The target is the bacterial type IV pilus assembly protein PilZ.

Target sequence: MAQTTLSNDSIPVTEPMDSAAAPRPSVMSLSIRDKSSLHAAYMAFVDGGGLFIPTARPARLGDEIYALLSLMDEPGRMPVPGSVCWITPAGVPGRPQGIGVRFARNEAGEQARVRIETLLGGTQKAERVTHTI

Starting nanobody, numbered sequentially along the chain: DVQLVESGGGLVQAGGSLGLSCAASGTISRPLLMGWYRQAPGKQREMVATSLIDGSTEYADSAKGRFTISRDNAKNTVYLQMNSLKPEDTAVYYCNYIPLPNRGDTAEYWGQGTQVTVSS

Here is the predicted structure of the unmutated complex.
Amino acid sequence: MAQTTLSNDSIPVTEPMDSAAAPRPSVMSLSIRDKSSLHAAYMAFVDGGGLFIPTARPARLGDEIYALLSLMDEPGRMPVPGSVCWITPAGVPGRPQGIGVRFARNEAGEQARVRIETLLGGTQKAERVTHTI
Amino acid sequence: DVQLVESGGGLVQAGGSLGLSCAASGTISRPLLMGWYRQAPGKQREMVATSLIDGSTEYADSAKGRFTISRDNAKNTVYLQMNSLKPEDTAVYYCNYIPLPNRGDTAEYWGQGTQVTVSS
């Protein structure tokens, strides 16, 4: 049925498994200082663009996230709405633990995609390893 | 069309307390972030405390345990309670506001600042 559904039993189905009381965060900060790091985080294969955020915080597919991005030498911070579309658990060789956030299909998400792709220029087509694909 | 009005600054003796407030007015969406930054003479502006829409807070190491940020979403107001003040806390304190990004509005808004002076 759903091909993106994980089949192992380590992922909570309905409620958080641990005793942590903190709500699942809806805002995450990410500071990216150079093109290489931006390329590694950018999920070009995601329709509308996406960004990988290294984190150990629990998340579920579909969770809504606001990413506060500080990009290289760009002034200010750019808030980007999106939803969790990717989860890398701890212990995957060669991949940091974290989540991928698909940009929202609205004006703010599109502006983020265009800005990031402009900053990357031709390097988004490089064959260098990213955090996801 | 967003205006930030800070109040509560002033002169206080070391070890004292001071409460700052900042009200956002105008055509405002629900705030993603409201917070406080400060800038001492000859130094860069630095984060002091932030309050995020999800209820989480962040503090600079220099503020932890002494300062408390809180917010009233109904009034679009953020507060900073500053206790155990030190001369090193002397600075202009700025209110900061980031709206939810919904029609491409990504502006980051700042107040004009309020002076806090801590005498020894």

All structures and binding outcomes here are computed predictions, and none has been measured.

## Trial 1

Q: What does L33W + D54Y + E108Q, one mutation in each of the binder's CDR loops, do to the starting design?

A: Predicted affinity decreases sharply, and the model finds no reliable placement for the binder. L33 and D54 only graze the target, so larger aromatic rings may not fit there. Binder E108 forms a salt bridge with target R77, which neutral glutamine cannot keep. Any of these could be responsible. The starting design remains the parent sequence, the best so far.

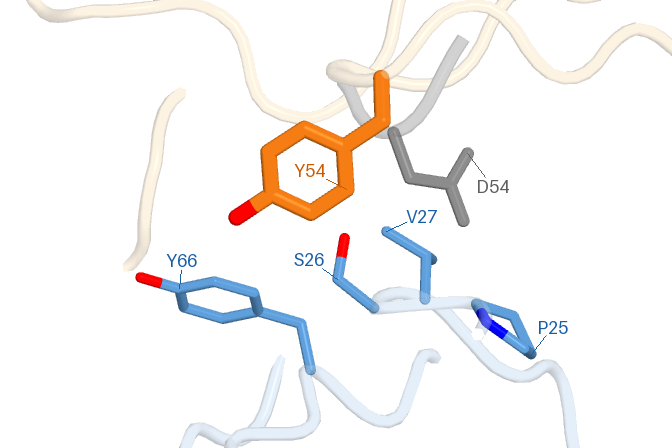
D54Y is overlaid on the parent's pose near target P25, S26, V27 and Y66, with the old side chain gray, the new one orange and target residues blue. Only one of the repeated predictions is pictured each time, with dashes for its possible hydrogen bonds; the description keeps to bonds found in a majority of the models.

## Trial 2

Q: How does the binder fare with L32G + L33M in CDR1 and I98V + G104L in CDR3?

A: The modelled interaction gets much weaker, leaving no trustworthy pose. Binder L32 rests against target Y66 and L68, and I98 against target P79, all on the target's strands. Shrinking both plausibly strips away hydrophobic contact, although the changes at the lightly engaged positions 33 and 104 may also contribute.

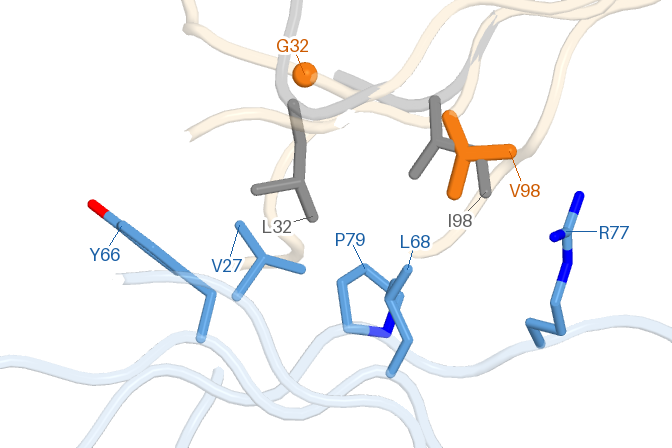
L32G and I98V are overlaid on the parent's pose beside target Y66, L68 and P79.

## Trial 3

Q: What happens with L32Q alone in CDR1?

A: By the model, this variant is far less likely to bind, and its placement is uncertain. Glutamine is close to leucine in size but ends in a polar amide. The nonpolar surface of target Y66 and L68 probably offers it little in exchange for the water it must shed.

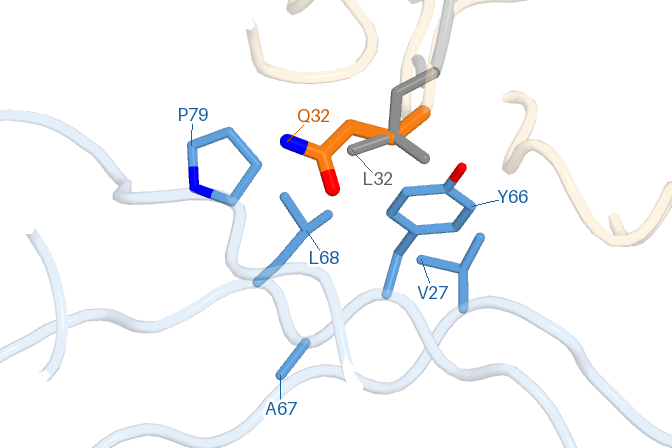
L32Q is overlaid on the parent's pose among target V27, Y66, L68 and P79.

## Trial 4

Q: What comes of P101Y + T106I, both in CDR3?

A: Predicted affinity decreases, and no dependable pose emerges. Binder P101 nestles against target Y66, P79 and P81, while T106 also lies against target P79. Tyrosine is bulkier than proline and frees the backbone, so it may spoil this fit, but its effect cannot be separated from that of T106I.

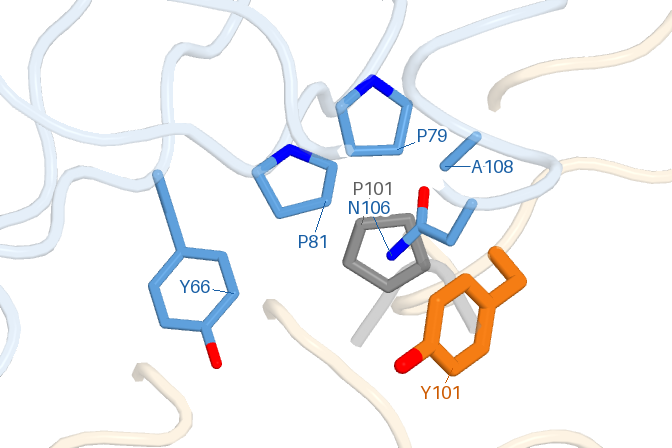
P101Y is shown with target Y66, P79 and P81.

## Trial 5

Q: How does D54G in CDR2, with I98L + G104D + T106V in CDR3, compare with the parent sequence?

A: It scores far below the parent sequence in the prediction, with no credible placement. Binder I98 and T106 both meet target P79, so even conservative swaps could disturb that packing. G104D also puts an acid near target E107, where like charges may repel, and D54G removes a side chain that skims target P25 to V27.

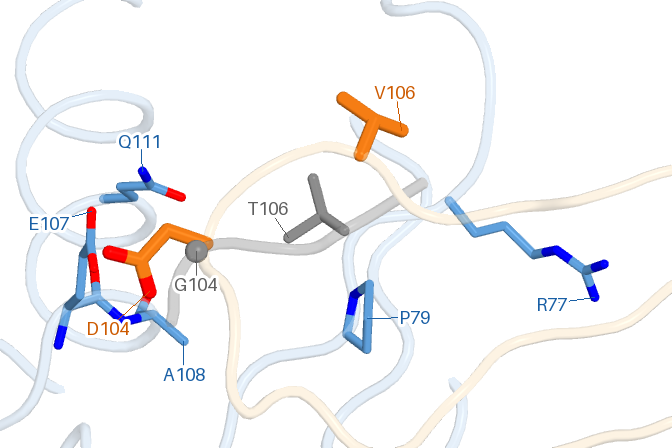
G104D and T106V are overlaid on the parent's pose near target P79, E107 and Q111.

## Trial 6

Q: What does G104A alone do in CDR3?

A: The modelled interaction gets stronger, and this variant becomes the parent sequence. Both glycine and alanine only brush the target helix at E107, A108 and Q111, so the contacts do not explain the gain. Alanine allows fewer backbone conformations and may steady the loop.

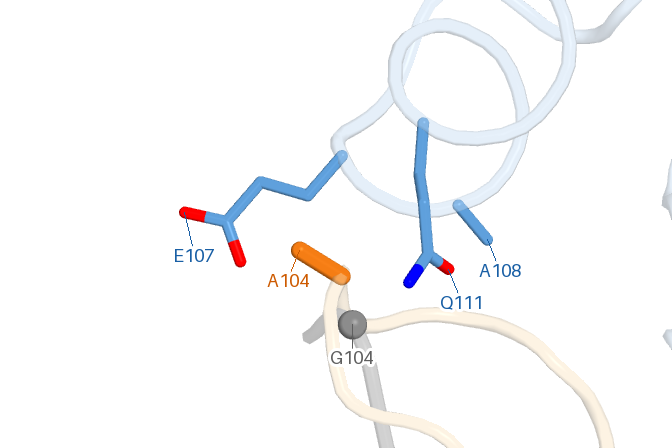
G104A is shown beside target E107, A108 and Q111.

## Trial 7

Q: What is the effect of L100I in CDR3?

A: Predicted affinity is about unchanged, so the parent sequence stays. Either isomer lies against target Y66. The binder settles differently, however: its Y37 and N96 lose hydrogen bonds to target R77, and the salt bridge to that arginine passes from binder E108 to E58. These and other exchanges appear to balance.

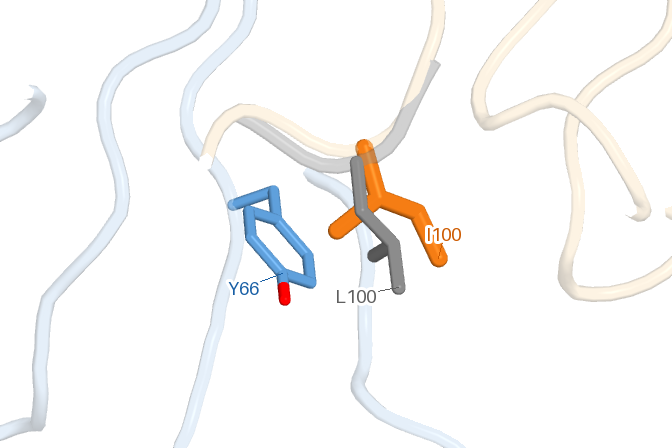
L100I is shown against target Y66.

## Trial 8

Q: How does L32F + L52F + D54E + R103Y, spread over all three CDRs, fare?

A: The modelled interaction gets weaker. Binder F32 keeps leucine's contacts with target V27, Y66 and L68 and adds P79, while F52 still meets target V27. E54 reaches target R24, and Y103 loses arginine's faint touch on the helix. The contacts offer no clear cause, and they show that touching more residues need not help.

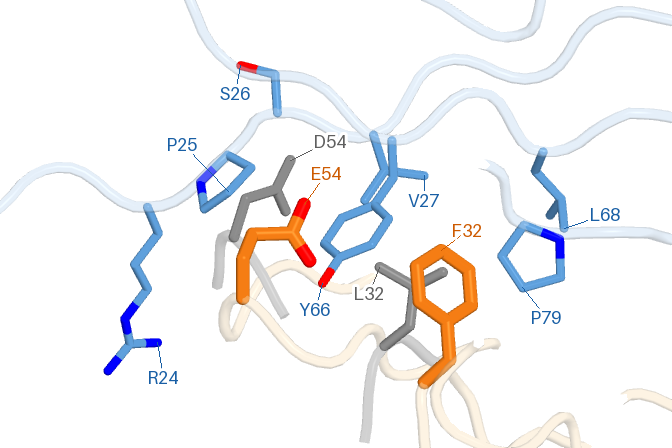
L32F and D54E are shown with target R24, V27, Y66, L68 and P79.

## Trial 9

Q: What follows from N96D + N102Q in CDR3?

A: This variant is more likely to bind, by the model, and is the new parent sequence. The mutated residues explain little: binder D96 loses asparagine's hydrogen bond to target R77, and Q102 skims target N106 to A108 as before. Elsewhere, binder L33 gains contact with target L68, D54 with target V27, and T50 with target R77, while E108 loses its salt bridge. The benefit may be indirect.

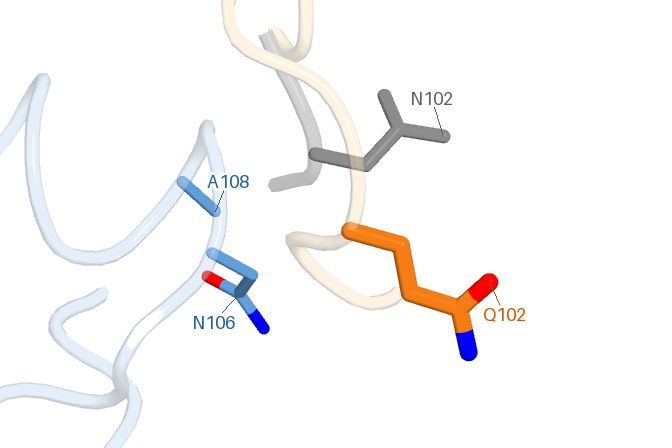
N102Q is shown near target N106 and A108.

## Trial 10

Q: What does I53L do in CDR2?

A: It scores level with the parent sequence in the prediction and is not kept. Isoleucine only grazes target R24, P25 and V27, whereas leucine reaches target Y66 and hydrogen-bonds through its backbone to target R24. These added contacts bring no evident benefit.

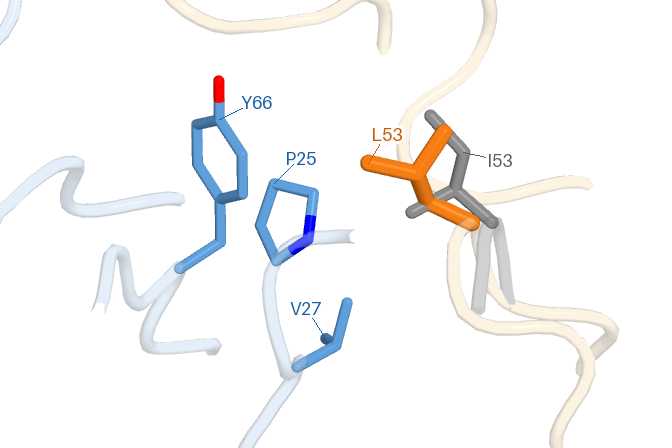
I53L is shown with target P25, V27 and Y66.

## Trial 11

Q: What results from E58D in CDR2 with P101R + R103S + A104G in CDR3?

A: Predicted affinity falls steeply, and the model cannot place the binder with confidence. In the parent sequence, E58 hydrogen-bonds to target S29 and pairs with target R77, which the shorter aspartate may not reach. Binder P101's ring and A104, whose backbone now bonds to target E107 and Q111, are replaced too, so the cause stays open.

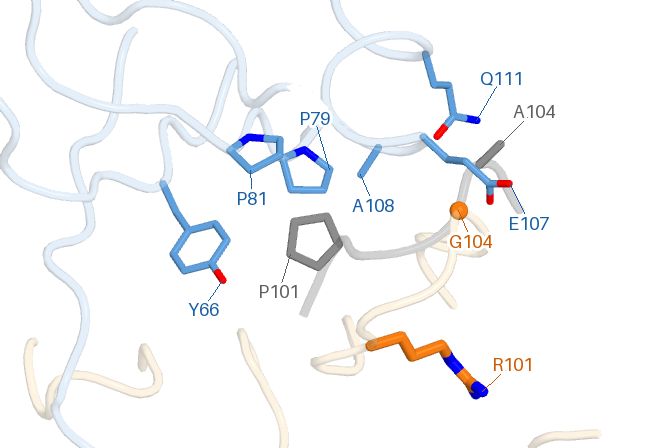
A104G and P101R are overlaid on the parent's pose near target Y66, P79, P81, E107 and Q111.

## Trial 12

Q: How does CDR3 respond to L100R + P101R + A104P?

A: The modelled interaction holds about steady, and the parent sequence stands. Binder R100 and P104 barely reach target Y66 and E107 respectively, and R101 has no lasting contact. Gains elsewhere may compensate: binder L33 meets target R77, I53 meets target V27, and D54 forms a salt bridge with target R57. P101 is therefore replaceable in at least one setting.

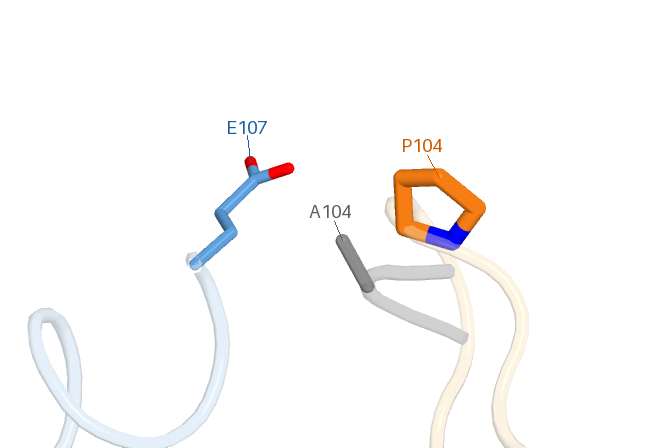
A104P is shown by target E107, with the old binder overlaid on the new pose.

## Trial 13

Q: What about R30K + L32Y in CDR1, together with A104G in CDR3?

A: By the model, the binder is less likely to bind. It repositions, and none of the new residues keeps a stable contact. L32's packing with target Y66 and P79 disappears, as do A104's bonds to the helix and binder E58's salt bridge with target R77. A preference for leucine at 32 would fit this and the earlier trials, though L32Y is not isolated here.

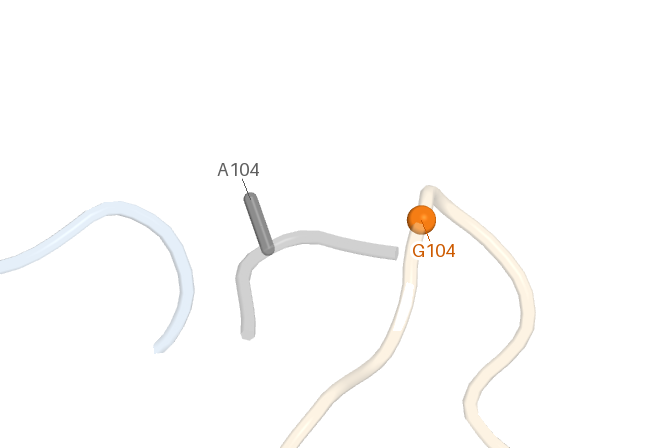
A104G is shown with the old binder overlaid on the new pose and no target residue near enough to draw.

## Trial 14

Q: What happens when Q102N + A104G restores two starting residues in CDR3?

A: Predicted affinity hardly moves, and the parent sequence is retained. Binder N102 touches the target only lightly, as glutamine does, and G104 gives up the backbone hydrogen bonds to target E107 and Q111. Alanine's advantage at 104 thus seems to depend on the surrounding sequence.

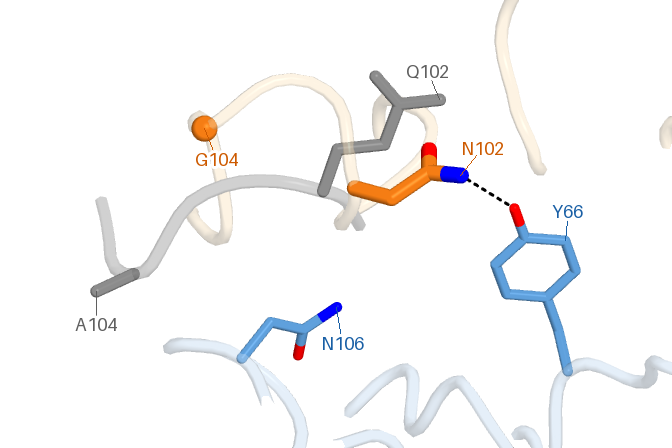
A104G and Q102N are shown near target Y66 and N106, with the old binder overlaid on the new pose.

## Trial 15

Q: What does I53L + D54R in CDR2, with L100I in CDR3, achieve?

A: It scores above the parent sequence in the prediction and replaces it. Binder L53 and I100 both lie against target Y66. R54 trades aspartate's contacts with target V27 for a salt bridge to target E64, and binder Q102 gains backbone hydrogen bonds with target E107 and A108. I53L and L100I were each neutral alone, which points toward D54R or the combination without settling which.

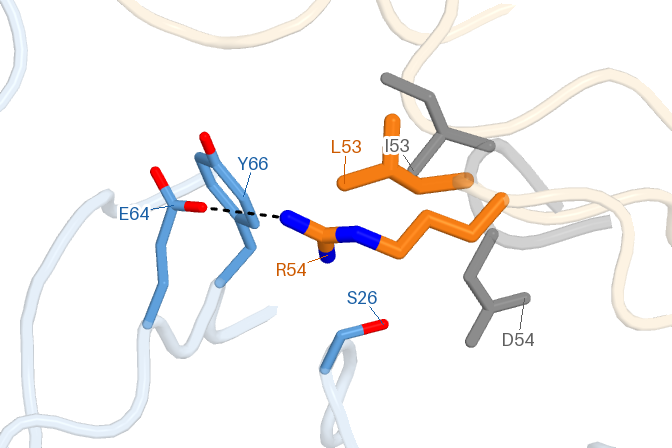
D54R and I53L are shown with target S26, E64 and Y66, with the old binder overlaid on the new pose.

## Trial 16

Q: How does L53I in CDR2 work with P101R + Q102N in CDR3?

A: The modelled interaction gets far weaker, with no reliable pose. The mutations put at risk binder L53's contact with target Y66, P101's fit against target Y66, P79 and P81, and Q102's backbone bonds to the helix. Each substituted residue has been tolerated in another setting, so the combination may be what matters.

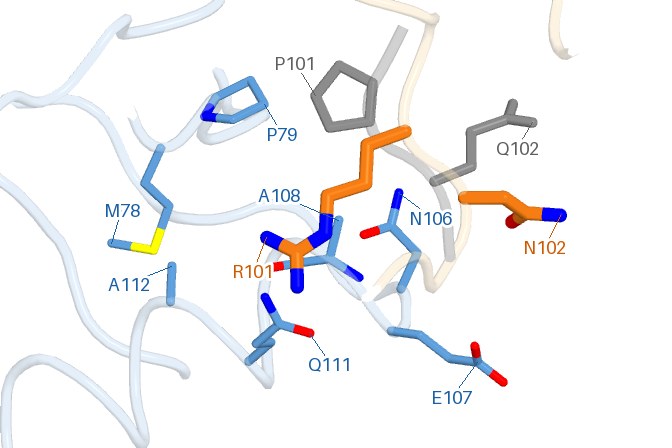
P101R and Q102N are overlaid on the parent's pose near target P79, N106, E107 and A108.

## Trial 17

Q: What is the result of R103S + A104D in CDR3?

A: Predicted affinity decreases greatly. Binder S103, like arginine, only brushes the target, and D104 loses alanine's backbone bond to target E107. The binder moves, breaking Q102's bonds to the helix and R54's salt bridge with target E64. Removing a positive charge and adding a negative one beside target E107 plausibly causes repulsion.

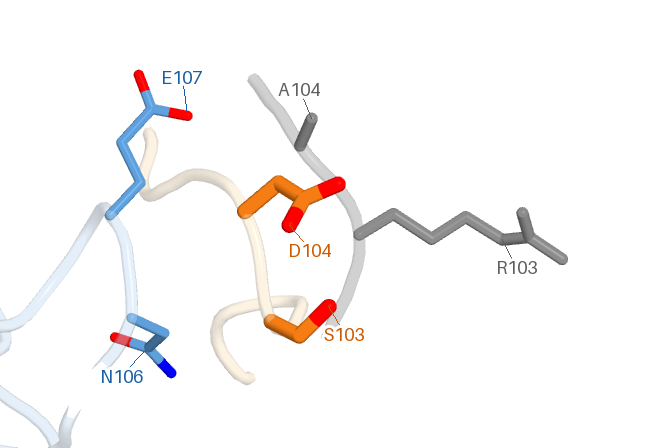
A104D and R103S are shown by target N106 and E107, with the old binder overlaid on the new pose.

## Trial 18

Q: How does R30E + L33G in CDR1, with R54D in CDR2 and D96N in CDR3, compare?

A: The modelled interaction gets stronger, and the variant becomes the parent sequence. Binder E30 forms a salt bridge with target R24, where arginine had no stable contact. D54 exchanges target E64 for a salt bridge with target R57, and also meets target S26 and V27. G33 and N96 make no lasting contact. As the binder resettles, its salt bridges from positions 96 and 108 to target R77 disappear, along with Q102's backbone bonds. Better charge matching may outweigh these losses, but no mutation is isolated.

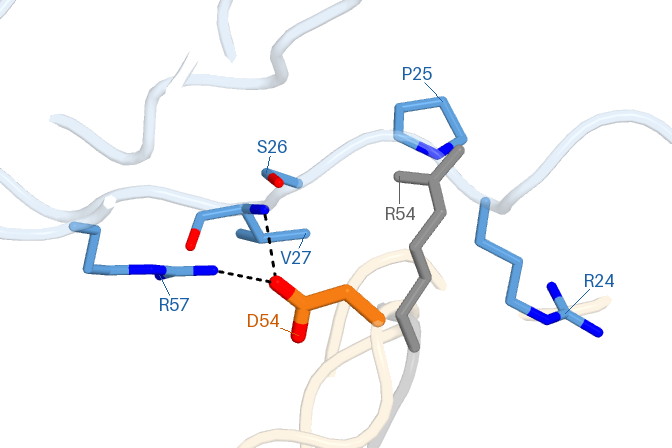
R54D is shown with target R24, S26, V27 and R57, with the old binder overlaid on the new pose.

## The resulting design

The best design overall comes from trial 18: DVQLVESGGGLVQAGGSLGLSCAASGTISEPLGMGWYRQAPGKQREMVATSLLDGSTEYADSAKGRFTISRDNAKNTVYLQMNSLKPEDTAVYYCNYIPIPQRADTAEYWGQGTQVTVSS

It differs from the start by R30E + L33G + I53L + L100I + N102Q + G104A. Its predicted affinity is much higher, and its interface is modelled with confidence.

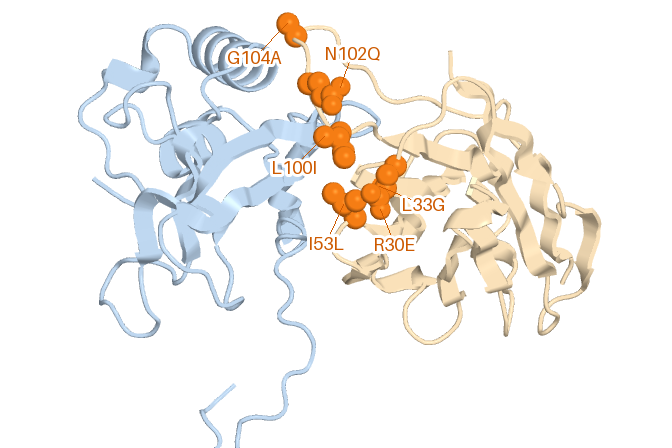
The whole final complex shows the target in pale blue, the binder in pale orange and side chains that differ from the start as orange spheres.

## What this target wants

The predictions favor nonpolar side chains over the target's strand residues V27, Y66, L68, P79 and P81. Binder L32, L52, L53, I98, I100 and P101 cover this patch. The evidence is clearest for leucine at 32, while either leucine or isoleucine serves at 53 and 100.

Around the patch, the predictions favor acids facing the target's loop arginines: binder E30 with R24, D54 with R57 and E58 with R77. Position 54 can alternatively carry arginine, paired with target E64. Binder Y37, T50 and E108 add hydrogen bonds to target R77, and framework W110 rests against target P75 and G76. At the target helix, a small, uncharged residue such as alanine suits binder position 104.

Above all, the predictions argue against polar glutamine at binder position 32. More tentatively, because these changes came in combinations, they disfavor glycine or aromatic rings at 32, aspartate at 104 beside target E107, and replacing P101 without compensating contacts elsewhere.